Engineer: The target is a bacterial ArsR family transcriptional regulator: MDYENAAELLKIMGHPTRLRILMHLKNENKCVKNIWESLSLPQANVSQHLILMKNKGILNSERKGSQICYFLNNKSVMNILKYLEGGSDGLNP

The starting nanobody, numbered sequentially along its chain, is: QVQLQESGGGLVQAGGSLRLSCAASGSINDEDVVGWYRQAPGKQREFVAISVGDSIEYAGSVKGRFTISRDNAKNTVYLQMNSLEPEDTAVYYCNVLIGVSSYWGQGTQVTVSA

Computed backbone of the complex, before any changes:
Amino acid sequence: MDYENAAELLKIMGHPTRLRILMHLKNENKCVKNIWESLSLPQANVSQHLILMKNKGILNSERKGSQICYFLNNKSVMNILKYLEGGSDGLNP
Amino acid sequence: QVQLQESGGGLVQAGGSLRLSCAASGSINDEDVVGWYRQAPGKQREFVAISVGDSIEYAGSVKGRFTISRDNAKNTVYLQMNSLEPEDTAVYYCNVLIGVSSYWGQGTQVTVSA
């Protein structure tokens, strides 16, 4: 395991706003524009987190005319989000 | 707490250039997100440019004319604005994300006359 990369991934995911963005992108499963509108958050706030996650390899973006859309394409992040979203079993005694 | 102070705004004729500066009271490094936004009278604040590490994005309306850069040794962020148009007239705001905290400057006026 590359512990430095793994620690960095977890550090970047460890922000409430970034988790909200990531869950939205996971659920949309496509390149999404205007994410701040869907989350009812200021554009500047969401944009800061989007470019940070893109720079760290968690997200990618595409320019669509005058707009930019983002999509989640990191398998490790996808798996972590699925785990956090829910264990659906009731095995806890 | 980081304070941000923009400077370099002013009146310029269309086709001209300006360079905006944003001085931070604390350290800025390559992992911090830096950006510029603007607000024209009667309009919503809009994205202009944003950068972290080697990643940079521009609004479509300014791409090719504006360049964001930074000098981490001086804790300063820049916006080079070329080929200015009257539609670029606005208050320009510097914005920085350091760790979990986001900071804004008070803005600098840019006015582009025909």

Analyst: All structures here are modeled, and every statement about binding is a prediction drawn from those models, not a measurement.

Engineer: What does S102R do in the binder's CDR3?

Analyst: It is predicted to weaken binding sharply. The serine hydrogen-bonds to Q48 on a target helix, whereas the arginine candidate has no reliable docked structure. A long, charged side chain may not fit where a small hydroxyl does. The starting design remains the current lead.

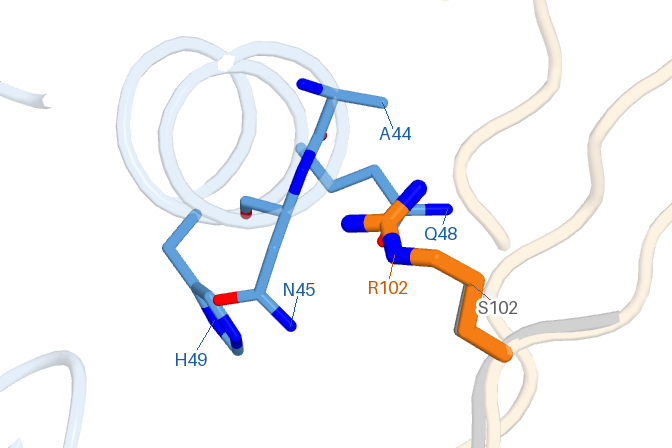
S102R overlaid on the earlier design's pose near target A44, N45, Q48 and H49, with the old side chain gray, the new one orange and target residues blue. Dashes in these pictures mark polar contacts in a single prediction; the text goes by what most predictions agree on, which may be fewer bonds.

Engineer: How about V52I, in CDR2?

Analyst: That edit is predicted to be deleterious. Like valine, isoleucine rests against the target's I51, L52 and N55 and makes a backbone hydrogen bond to N55. Elsewhere, binder E57 loses its hydrogen bond to target Y70. The extra carbon finds no new partner, but the contacts don't clearly explain the decline. Valine stays.

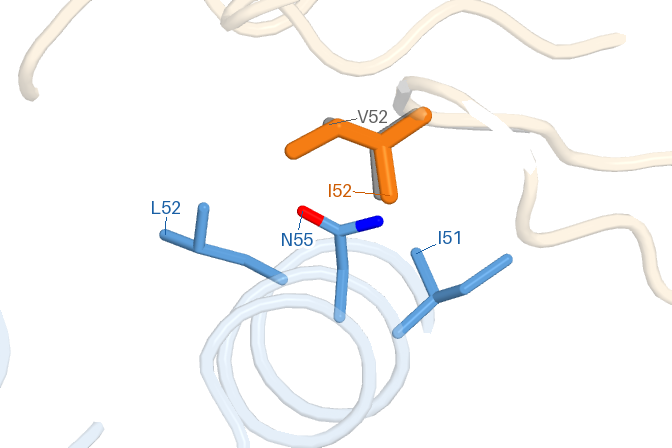
V52I beside target I51, L52 and N55.

Engineer: And V100D, in CDR3?

Analyst: It is predicted to boost binding. Both side chains lie against H15 in a target loop. The target's R18 is nearby, so a negative charge plausibly suits this spot, although this model shows no salt bridge. Binder E57's bond to target Y70 disappears here too, which suggests it is dispensable. This candidate becomes the current lead.

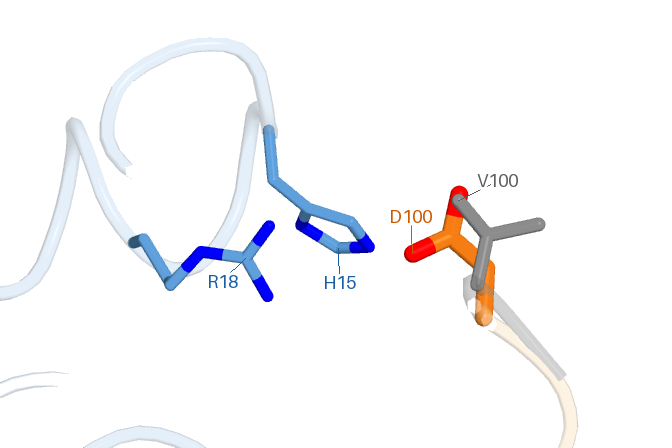
V100D with target H15 and R18.

Engineer: What happens with S55T and E57L together in CDR2?

Analyst: The pair is predicted to diminish binding. Threonine keeps serine's contacts with target I51 and N55, hydrogen bond included, and also touches K54. Leucine lies against target I51, K54 and I68, but gives up glutamate's salt bridge to K54 and hydrogen bond to S61. Those polar losses are a likely cause, though this candidate can't separate the edits. Neither is kept.

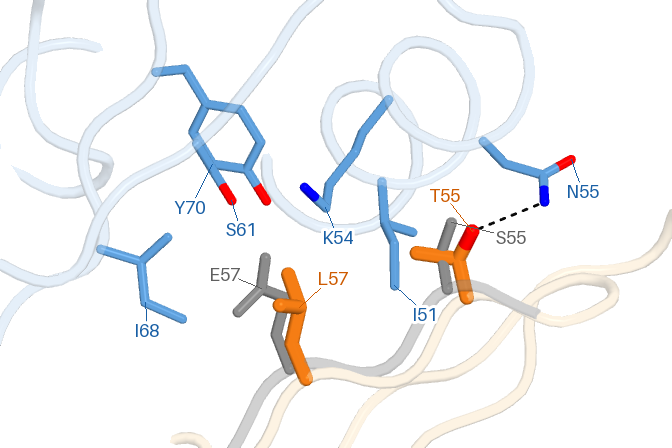
S55T and E57L among target I51, K54, N55, S61, I68 and Y70.

Engineer: What about V96F with L97R, in CDR3?

Analyst: Together they are predicted to be severely damaging. In the current lead, binder V96 only grazes target Q48, while L97 sits against it. With both edits, the model finds no dependable binding arrangement. Added bulk or a poorly placed positive charge could be responsible, and both edits are dropped.

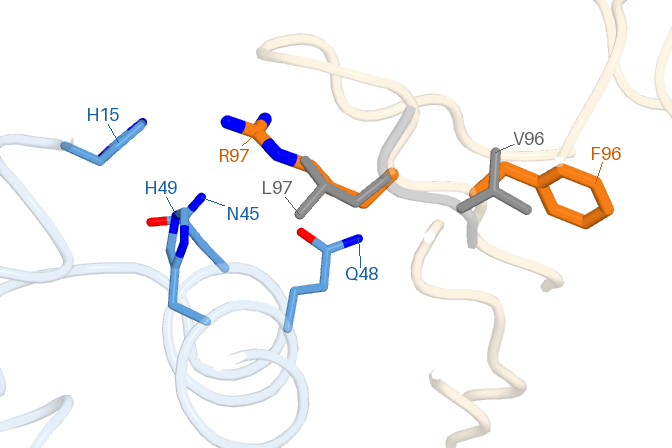
V96F and L97R overlaid on the earlier design's pose, near target H15, N45, Q48 and H49.

Engineer: How do L97F and S101V fare in the same loop?

Analyst: They are predicted to strengthen binding. Phenylalanine keeps leucine's contact with target Q48 and extends to H49, as a broad, flat ring can. Binder position 101 has no consistent target contact as either serine or valine. That points toward the ring, without isolating it. Both edits join the current lead.

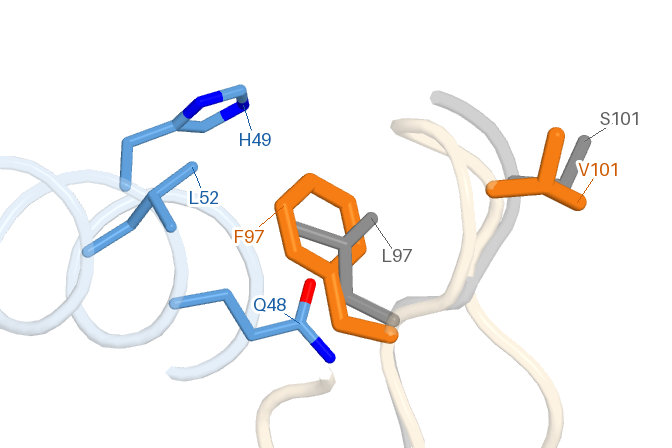
L97F and S101V with target Q48, H49 and L52.

Engineer: What comes of G53N plus S55N in CDR2?

Analyst: The combination is predicted to be neutral. Where glycine hardly reaches target N55, the binder's new N53 touches it and forms a hydrogen bond. The asparagine replacing binder S55 still hydrogen-bonds to target N55 and contacts I51, but now leans against K54. Meanwhile, binder V52 loses its backbone bond to target N55. Gains and losses may cancel, and the current lead stands.

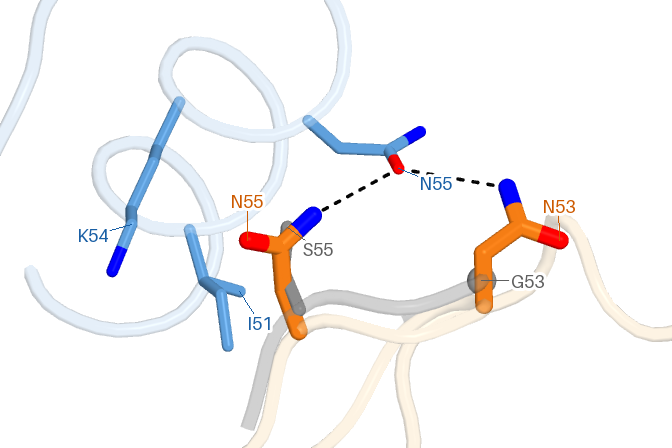
G53N and S55N beside target I51, K54 and N55.

Engineer: And S102T, in CDR3?

Analyst: This edit is predicted to be advantageous. Threonine preserves serine's hydrogen bond to target Q48 and also nestles against that residue, although binder N95 loses its own bond to Q48. Unlike arginine, threonine keeps a short reach and a hydroxyl, and its added methyl probably improves the fit. It is carried into the current lead.

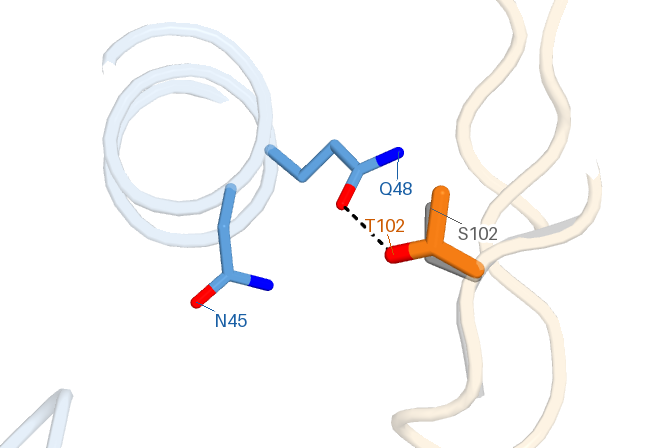
S102T with target N45 and Q48.

Engineer: What does E57L do by itself?

Analyst: It is predicted to weaken binding. Glutamate forms a salt bridge with the target's helical K54, hydrogen-bonds to S61 on a strand and touches I68. Leucine contacts target I51, K54 and I68, and binder framework residue F47 now meets I68 too. That nonpolar contact apparently cannot replace the charge pair and hydrogen bond, so glutamate stays.

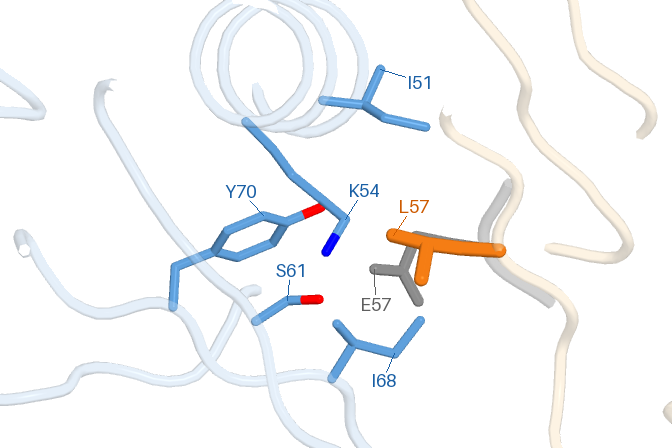
E57L among target I51, K54, S61, I68 and Y70.

Engineer: What if F97L puts the original leucine back?

Analyst: The reversal is predicted to be deleterious. Leucine touches target Q48 but no longer H49. Binder V33 also loses contact with target I51, T102 sits less closely against Q48, and D100 loses a salt bridge to R18 that the current lead has by now. Binder F47 gains contact with target I68. Since V101 is still present, this isolates a benefit from phenylalanine, which may also steady neighboring contacts. F97 is retained.

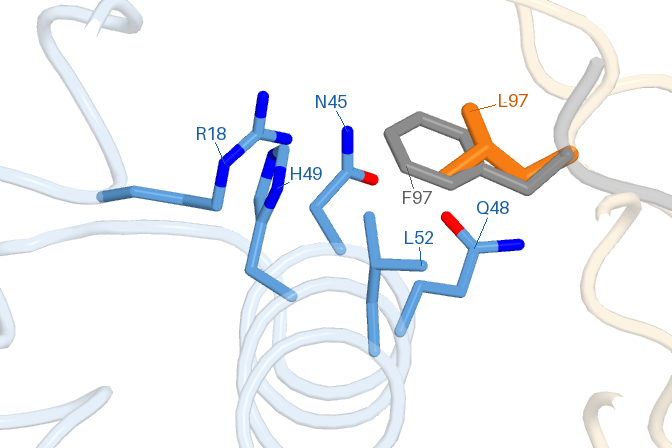
F97L with target R18, N45, Q48, H49 and L52.

Engineer: How about I50A in CDR2 with F97H in CDR3?

Analyst: That candidate is predicted to diminish binding drastically. Binder I50 normally covers target S47, Q48 and I51, and F97 covers Q48 and H49. After the edits, no trustworthy complex emerges. Shrinking one side chain and making the other more polar may remove too much hydrophobic surface from this helix, but their shares are unknown. Neither carries forward.

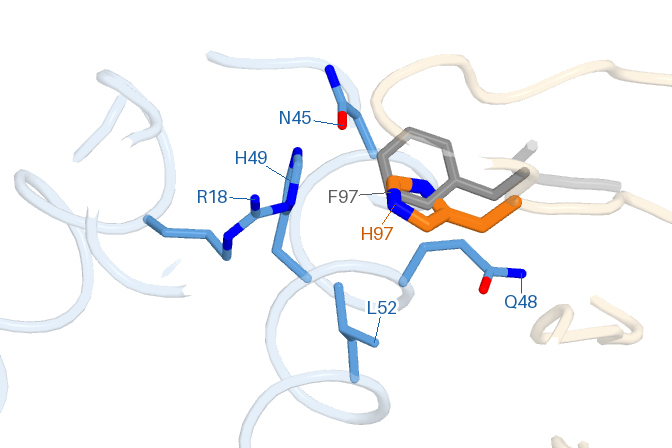
F97H near target R18, N45, Q48, H49 and L52.

Engineer: And A59M in CDR2 with F97E?

Analyst: These edits are predicted to be highly damaging. Binder A59 only brushes target R63, while F97 lies against Q48 and H49, and the edited nanobody has no convincing placement. Trading the ring for a carboxylate is a plausible cause, though the larger methionine could contribute. The current lead is unchanged.

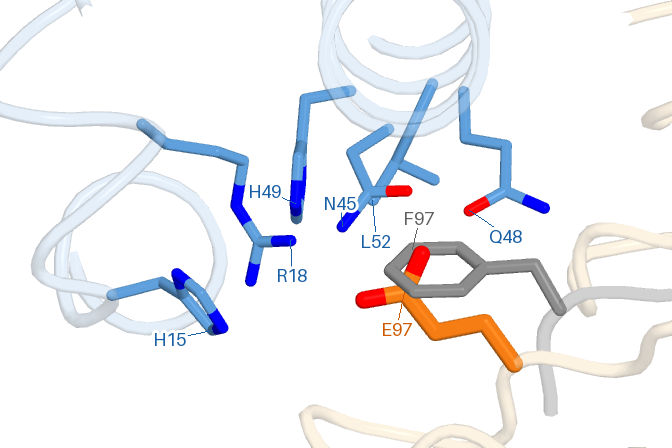
F97E near target H15, R18, N45, Q48, H49 and L52.

Engineer: What does E31D do in CDR1?

Analyst: It is predicted to be tolerated, with essentially no change. In the current lead, binder E31 forms a salt bridge with target K56 but also sits near the like-charged E8. The shorter aspartate keeps the bridge and avoids that close approach. Any relief seems too small to matter, and E31 stays.

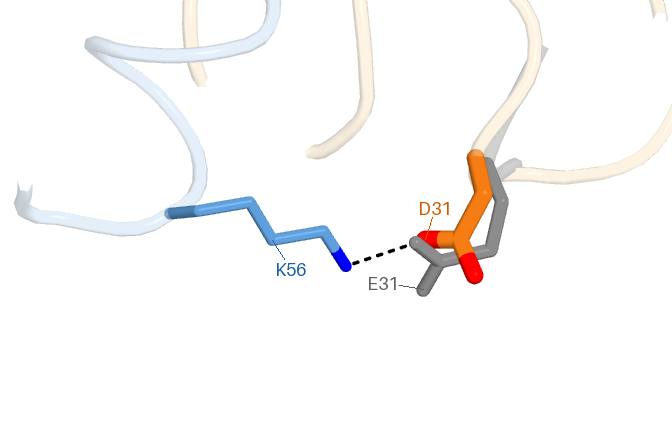
E31D beside target K56.

Engineer: What about E31Q combined with G53Y?

Analyst: The pair is predicted to weaken binding. Glutamine removes the like-charge pairing with target E8, but also the salt bridge to K56, and only skims L52. Tyrosine lies against target N55, which glycine scarcely reaches. Binder D54 gains a hydrogen bond to target N55, and F97 gains contact with L52. The lost bridge or the replaced glycine may outweigh those additions, and neither edit is adopted.

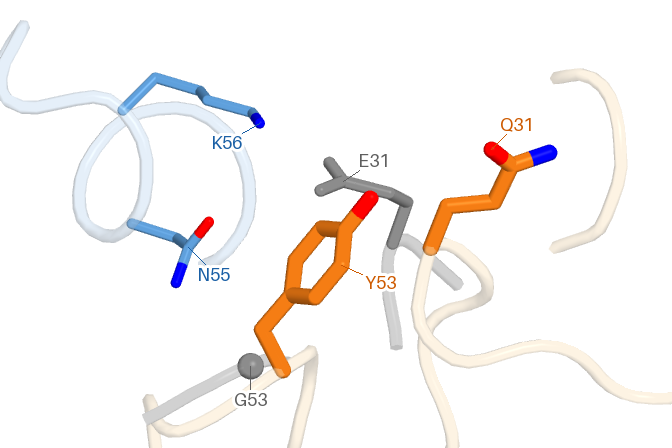
E31Q and G53Y with target N55 and K56.

Engineer: How does S55G fare in CDR2?

Analyst: It is predicted to diminish binding. Serine touches target I51 and N55 and hydrogen-bonds to the latter. Glycine retains only a faint contact with I51, and binder V52 loses contact with target L52. A small polar side chain probably helps seat this loop on the helix, so serine is kept.

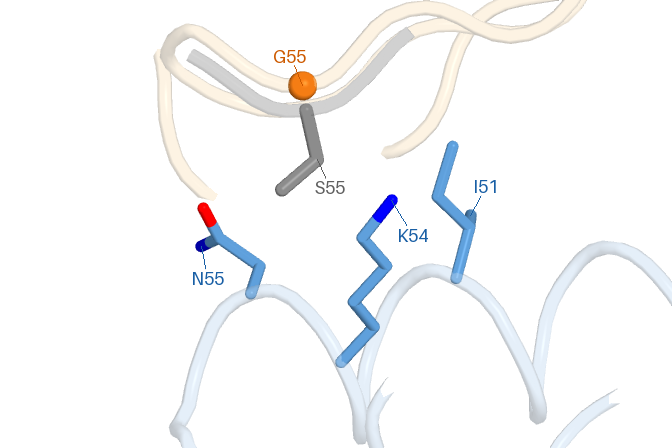
S55G beside target I51, K54 and N55.

Engineer: And D100E, in CDR3?

Analyst: That edit is predicted to be neutral. Both acids rest against target H15 and form a salt bridge with R18, although binder V33 loses contact with target L52. Charge seems to matter more than length here. The current lead keeps aspartate.

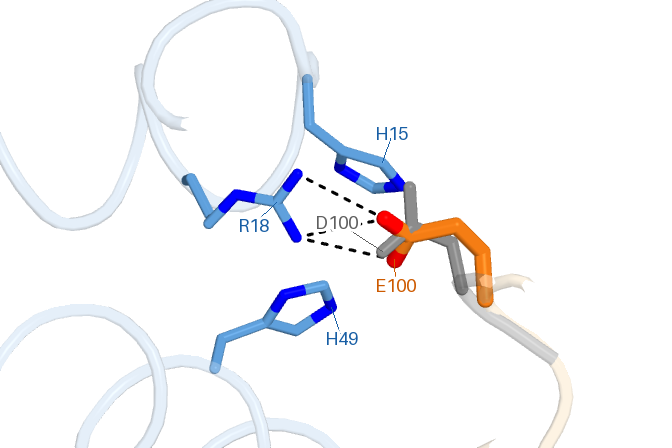
D100E with target H15, R18 and H49.

Engineer: What about I50L, in CDR2?

Analyst: It is predicted to be tolerated, leaving binding about the same. Leucine keeps isoleucine's contacts with target S47 and I51 but not Q48. Similar hydrophobic bulk appears sufficient despite the different branching. Isoleucine stays.

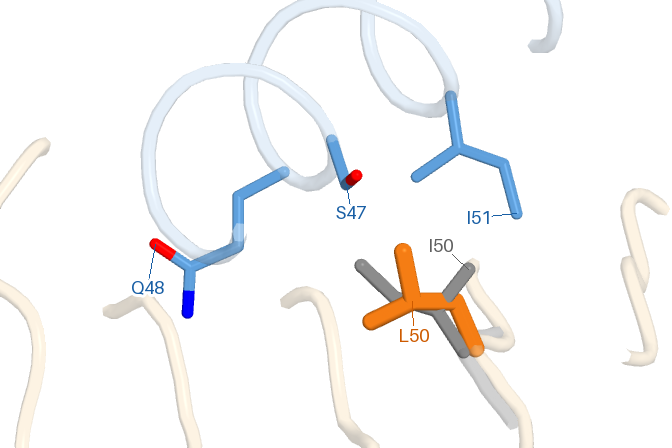
I50L beside target S47, Q48 and I51.

Engineer: Which design comes out best overall?

Analyst: The one carrying L97F, V100D, S101V and S102T, all in CDR3. It is predicted to bind far better than the start, with a confidently modeled interface. Its sequence is: QVQLQESGGGLVQAGGSLRLSCAASGSINDEDVVGWYRQAPGKQREFVAISVGDSIEYAGSVKGRFTISRDNAKNTVYLQMNSLEPEDTAVYYCNVFIGDVTYWGQGTQVTVSA

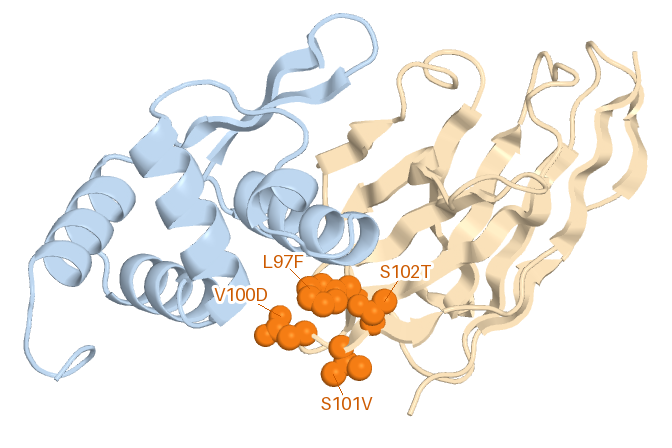
The final complex, with the target pale blue, the binder pale orange and side chains that differ from the start as orange spheres.

Engineer: So what does this target want from a binder?

Analyst: The predictions favor close coverage of the target helix running from A44 to N55. On the binder, that means an aromatic ring at 97 against target Q48 and H49, and threonine at 102 to both touch and hydrogen-bond Q48. Binder position 50 takes isoleucine or leucine, 52 prefers valine to isoleucine, and 55 suits a small hydrogen-bonding side chain such as serine. Binder V33 and framework Y37 and W104 also meet this helix, though no edit tests them.

Around that core, the predictions favor acids facing the target's positive charges: either acid at binder 100 for R18, glutamate at 57 for K54, and probably either acid at 31 for K56. They argue against arginine at binder 102, leucine at 57 or 97, and glycine at 55. Charged or polar residues at 97 also look risky, though they appear only alongside other edits. Extra contacts alone are not enough, especially when they come at the cost of a salt bridge.